The target is a DUF192 domain-containing protein from Alphaproteobacteria.

Target sequence: MQRVAVAFVVMLTASLSATAAEVQPLEIVTKSGVHVFSVEMAKTEQERATGLMYRKELAEGRGMLFDFSPEQQVSMWMKNTFIPLDMIFIRSDGRILRIAENTEPHSEKIISSGGLAKGVLEVIGGTARKYGIQAGDRVAHPLFGTR

Starting binder: QLIKLLTDEELRALYEKSGNKKELIRMISKAMGIFPVFRAEHFDSKEEVLRHFQKNVEEMRKEQ

The two are predicted to dock like this:
């Protein structure tokens, strides 16, 4: 009884830690309206380096927000990434700097922000086109001081 | 222009100065003015790091 109960509790806590990564709401204000996403946060060097690697799917309305505080010239890639992504580069004031749409799965090409970015939002490829998200649109999230 | 496209000579010079993959990534990234998500564990060798940057700098030049 005790050995089984202890193993079960350990498995549960490990699973929760793996699946309970920080998730936060994020809004993008566009010409077509306000679009809400539920994003996992990538704050540490390791979290940013892993990113969405090995994910077999990413639902609409989900994403990952990479925290690159402070603002800097960030560079991303699609190594070990199985799903196409839109990469949305965001300035410290929450304005979208640049969007790399439908990035190629498995590509090791360097994808740069093209300027100083504080955050990168990764969402399923085609999202920006679907919702009319474009450079200059405002992202509302605590990272940018806009929520 | 925020990114410096290093010459092949400059890349090889940093390769010769560096002791390992991590140091090489740091040195090239600093010289190029980028903050990459790349980590040493994403590469099998220091030589692979060099080839990766050589390829990317070449591609960036073609897109001018």

All structures and outcomes described here are computed predictions, and none has been measured in an experiment.

Trial 1 makes two mutations in the starting binder, the first baseline: F43->I and H52->V. Both original rings lie against target W77, and H52, on helix 3, also touches target I110 and hydrogen-bonds to the E108 backbone. The variant ranks far lower and cannot be placed reliably on the target. Two smaller, branched side chains probably leave W77 poorly covered.

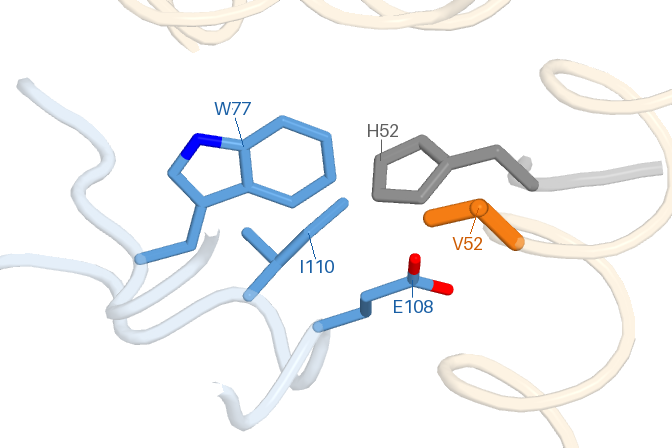
Binder H52->V near target W77, E108 and I110, with the old side chain gray, the new one orange and target residues blue. Each close-up shows one of several predicted models, with close polar atoms joined by dashes; the discussion ignores those that don't recur across predictions.

Trial 2 introduces F35->H and P36->G in a binder loop. F35 rests on target F68 and Q72 and forms backbone hydrogen bonds with Q73 and S75, while P36 grazes target S75. Predicted binding is weaker. H35 keeps the same contacts, while binder F38 gains target S75 and binder R39 loses its packing against target E45. A more polar ring or a more flexible backbone could be responsible.

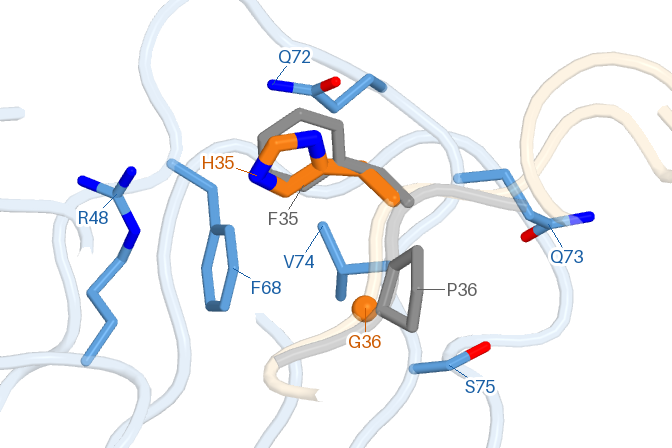
Binder F35->H and P36->G, with target F68, Q72, Q73 and S75.

Trial 3 combines V37->E and H42->W in the same loop. V37 touches target R48, F68 and M76 and pairs with the S75 backbone. H42 sits among target A49, M53, W77 and K79, with a backbone hydrogen bond to K79. The pair is predicted to be strongly deleterious, and no dependable binding mode emerges. Burying a carboxylate near F68 and M76 is probably costly, and tryptophan may overfill the histidine's site.

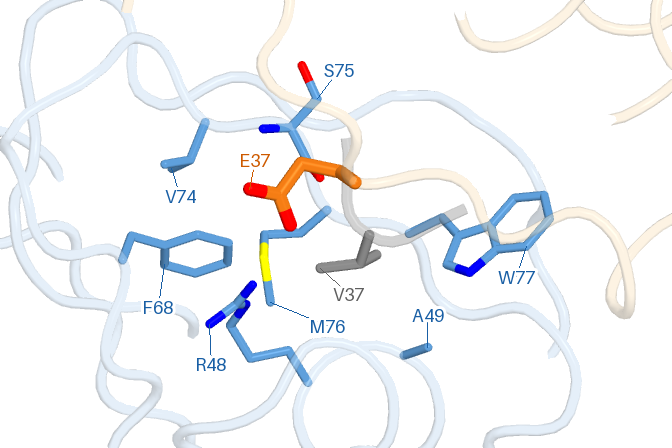
Binder V37->E overlaid on the baseline pose, with target R48, F68, S75 and M76.

Trial 4 tests R12->E and F35->I. Binder R12, on helix 1, has no lasting target contact, whereas F35 lies on target F68 and Q72. This is a far poorer predicted binder, with an uncertain position on the target. Losing the aromatic ring may matter, although the charge reversal could also disturb the binder's own fold.

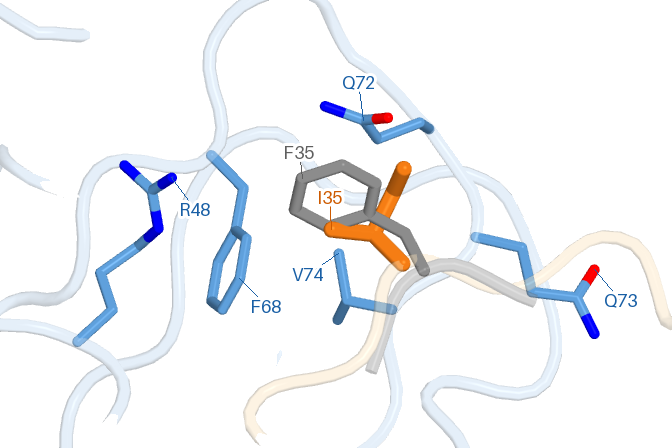
Binder F35->I beside target F68, Q72 and Q73.

Trial 5 makes L2->P and S18->A, both in binder loops. L2 only brushes target Q73, and S18 makes no consistent contact. The variant ranks higher and becomes the baseline. Neither new residue steadily touches the target, so their contacts do not explain the gain.

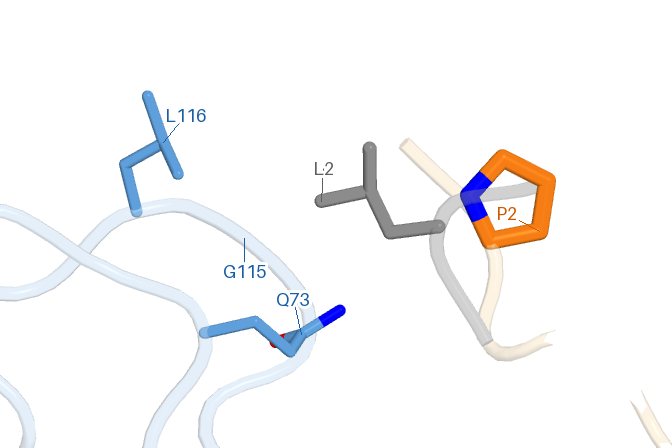
Binder L2->P, with target Q73, G115 and L116.

Trial 6 pairs L11->I, at a noncontacting position on helix 1, with H52->F, where the histidine meets target W77, I110 and the E108 backbone. Predicted binding is stronger, and both mutations are carried forward. F52 packs against all three target residues without the hydrogen bond, and binder R39 loses a hydrogen bond it made to target Q46 in the baseline. A nonpolar ring plausibly suits W77 and I110, though L11->I may contribute indirectly.

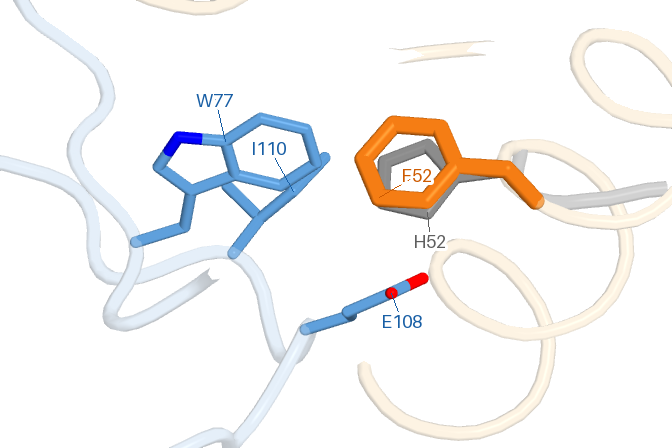
Binder H52->F, with target W77, E108 and I110.

Trial 7 introduces F38->W and D44->K. In the binder loop, F38 lies against target W77 and I110, and D44 has no regular partner on the target. The pair is predicted to be neutral and is not retained. W38 keeps both contacts and adds target S75. Either the extra contact is worth little, or the charge reversal offsets it.

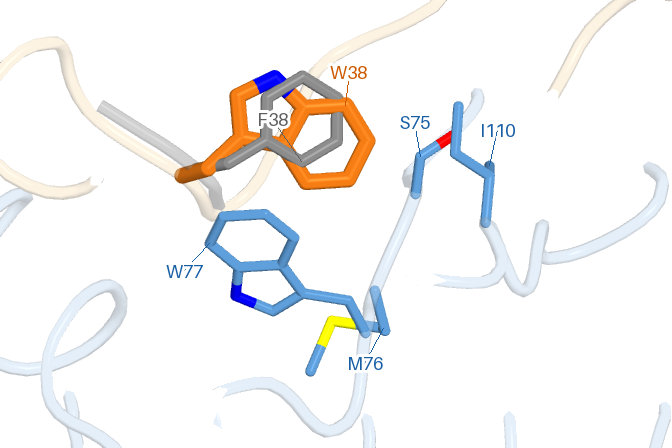
Binder F38->W, with target S75, M76, W77 and I110.

Trial 8 again makes F38->W beside target W77 and I110, now with F53->Y on helix 3, where F53 makes only glancing contact with I110. This combination is predicted to be beneficial and becomes the baseline. W38 spans target S75, M76, W77 and I110, while Y53 has no persistent target contact. The broader indole may help, but given trial 7 it cannot take sole credit, and Y53 might influence how it sits.

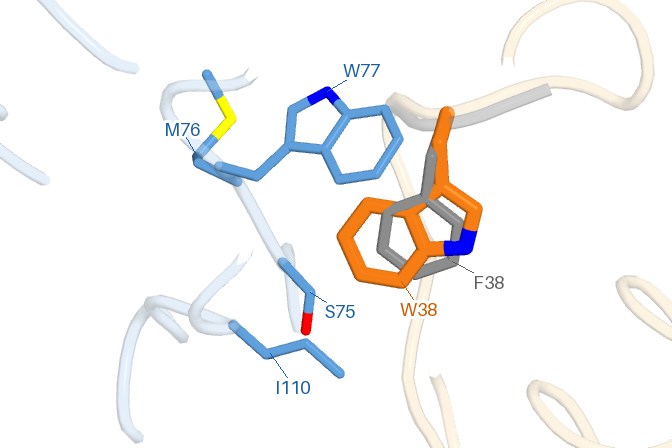
Binder F38->W among target S75, M76, W77 and I110.

Trial 9 tests P36->Q and N56->L. Binder P36 lightly touches target S75. N56, on helix 3, hydrogen-bonds to the backbone of target E108 and I110 and lies against K109 and I110. The variant ranks much lower, without a trustworthy docked arrangement. A leucine side chain cannot form those hydrogen bonds, a likely cost, and removing proline may also loosen the loop.

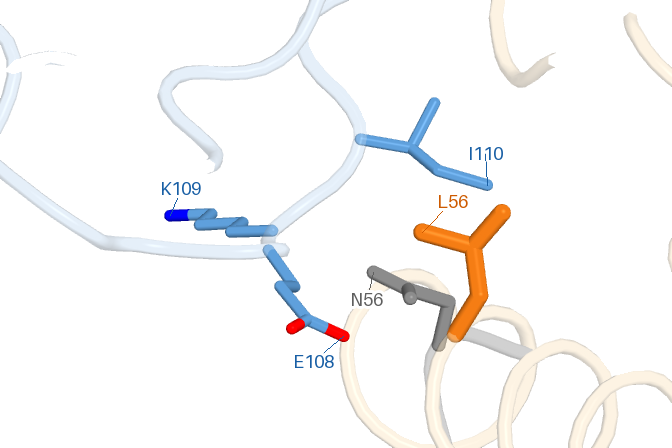
Binder N56->L overlaid on the baseline pose, with target E108, K109 and I110.

Trial 10 makes V37->W and F43->D. In this baseline, V37 pairs with the target S75 backbone and touches M76, while F43 leans on target W77. Predicted binding is far weaker, and the complex is poorly defined. Tryptophan may be too bulky to preserve the backbone pairing, and aspartate is probably a poor substitute for a ring against W77.

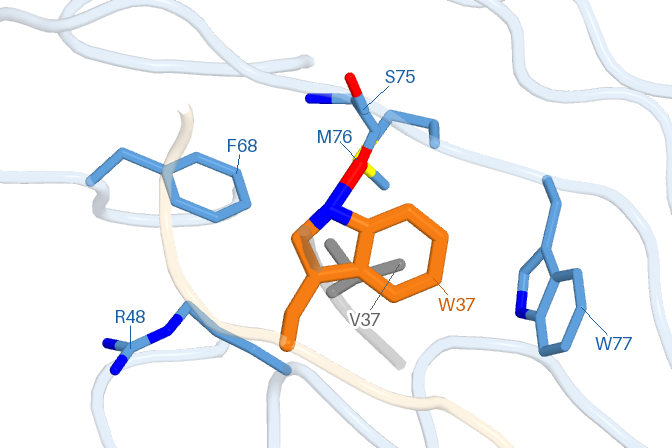
Binder V37->W, with target R48, F68, S75, M76 and W77.

Trial 11 combines R39->W and E41->Y in the binder loop. R39 forms a salt bridge with target E45 and lies along E45 and A49, whereas E41 just reaches target Q46. The result is a much poorer predicted binder with no reliable placement. Loss of the salt bridge is a plausible cause, as is crowding by two large rings.

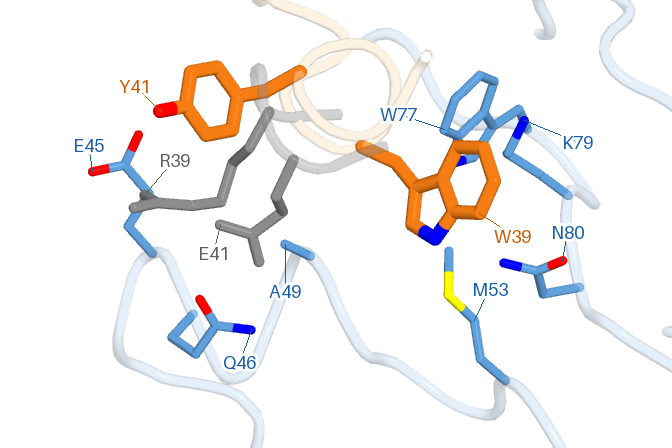
Binder R39->W and E41->Y overlaid on the baseline pose, with target E45, Q46 and A49.

Trial 12 introduces I3->S and N56->Y. Binder I3 touches target Q73, and N56 bonds to the target backbone at E108 and I110. Together the mutations are predicted to be strongly deleterious, leaving the binding mode unresolved. Like leucine, tyrosine probably cannot reproduce the asparagine's compact hydrogen bonding, and serine offers Q73 less surface.

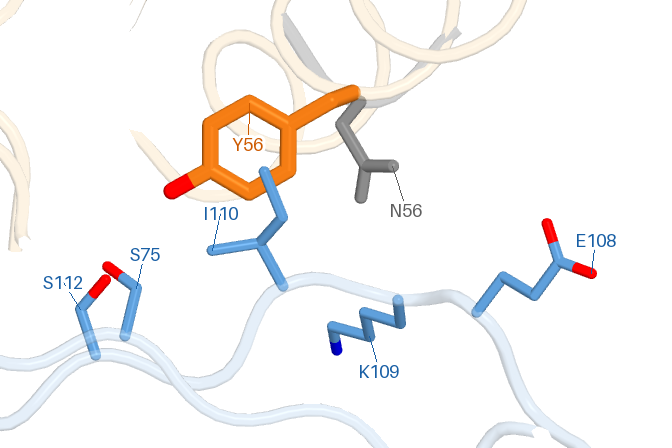
Binder N56->Y overlaid on the baseline pose, with target E108, K109 and I110.

Trial 13 makes R39->E and E63->F. Each original residue forms a salt bridge, R39 with target E45 and E63, on helix 3, with target K109. The variant ranks far lower, and its contacts cannot be assigned with confidence. Neither bridge can form, and a glutamate at position 39 would be expected to repel E45.

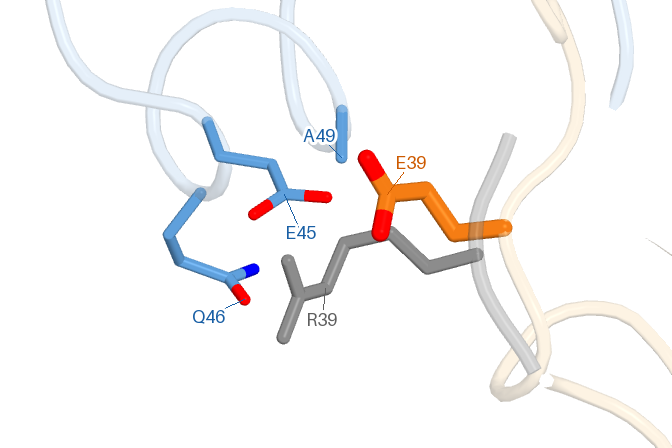
Binder R39->E overlaid on the baseline pose, with target E45, Q46 and A49.

Trial 14 tests E41->H and H42->N. Binder E41 skims target Q46, while H42 nestles against target A49, M53, W77 and K79. Predicted binding is much weaker, with no clear docking position. Together with trial 3, this suggests that the site fits histidine better than a smaller amide or a larger ring, although neither trial isolates position 42.

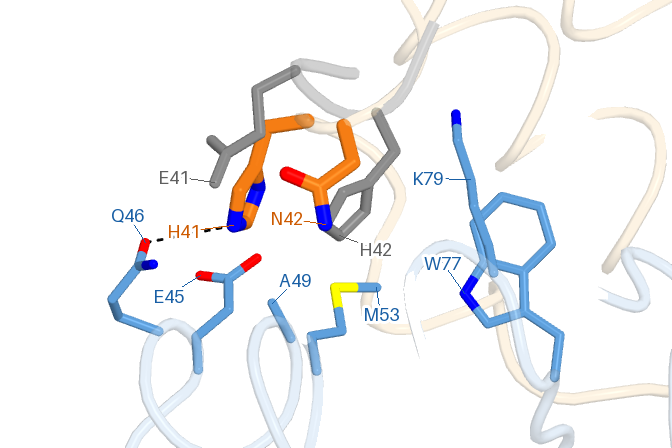
Binder E41->H and H42->N, with target Q46, A49, M53, W77 and K79.

Trial 15 pairs I34->K with F35->L. In the binder loop, I34 touches target S75, and F35 covers target F68 and Q72. The pair is predicted to be highly deleterious, and no convincing complex is obtained. Leucine may match F68 less well than a flat ring does, and lysine brings a charge next to the paired backbones.

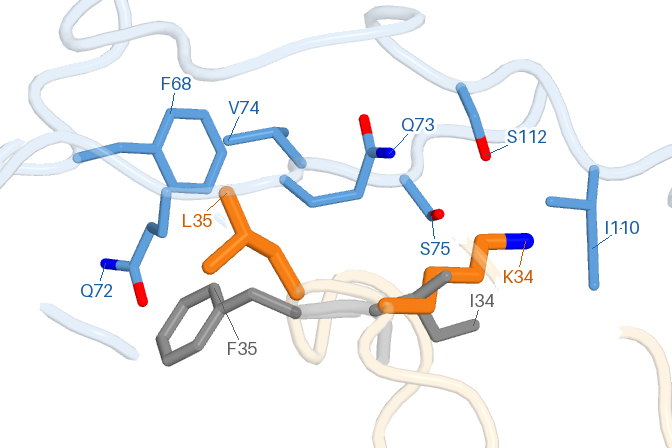
Binder I34->K and F35->L overlaid on the baseline pose, with target F68, Q72, Q73 and S75.

Trial 16 combines F35->I with the reversion W38->F. F35 sits on target F68 and Q72, and W38 on target S75, M76, W77 and I110. The variant ranks lower, so the baseline stands. I35 retains the packing partners and backbone hydrogen bonds of F35, while F38 no longer reaches M76. Isoleucine is thus compatible with the modelled pose here, and the cost may come from a poorer fit at position 35, the smaller ring at 38, or both.

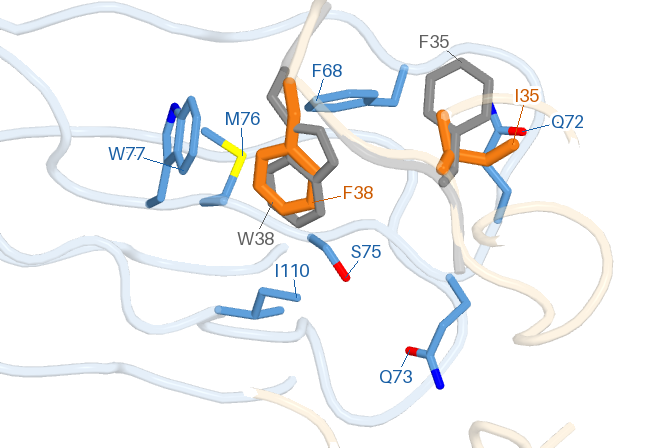
Binder F35->I and W38->F, with target F68, Q72, M76, W77 and I110.

The best design is the one from trial 8, carrying L2->P, L11->I, S18->A, F38->W, H52->F and F53->Y. It ranks far higher than the starting binder, and its interface is predicted with confidence.

Final binder: QPIKLLTDEEIRALYEKAGNKKELIRMISKAMGIFPVWRAEHFDSKEEVLRFYQKNVEEMRKEQ

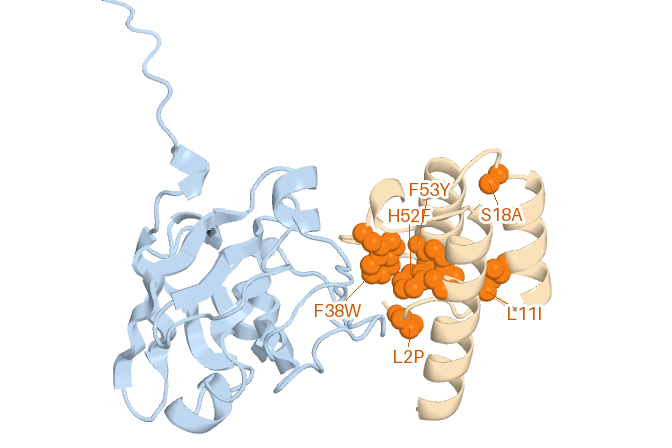
The whole final complex, with the target pale blue, the binder pale orange and side chains that differ from the start as orange spheres.

The predictions favor a binder that engages this target through the loop spanning positions 34 to 43, supported by helix 3. Because mutations come in pairs, the preference at each position is an inference. In the loop, F35 and V37 pair with the target backbone at Q73 and S75, placing a nonpolar ring on target F68 and a compact hydrophobic side chain on target M76. Binder I3 and I34 add packing alongside them. Position 39 favors a positive charge facing target E45, and position 42 a histidine among target A49, M53, W77 and K79.

Around target W77 and I110, the favored design presents a broad nonpolar surface made of W38, F43, F52 and M60. Binder N56 supplies a short amide for the target backbone at E108 and I110, and binder E63 a negative charge for target K109. The predictions disfavor replacing F35 or H42, putting charge or bulk at 37, removing the rings at 43 and 52, placing a larger, less polar residue at 56, and giving up the salt bridges.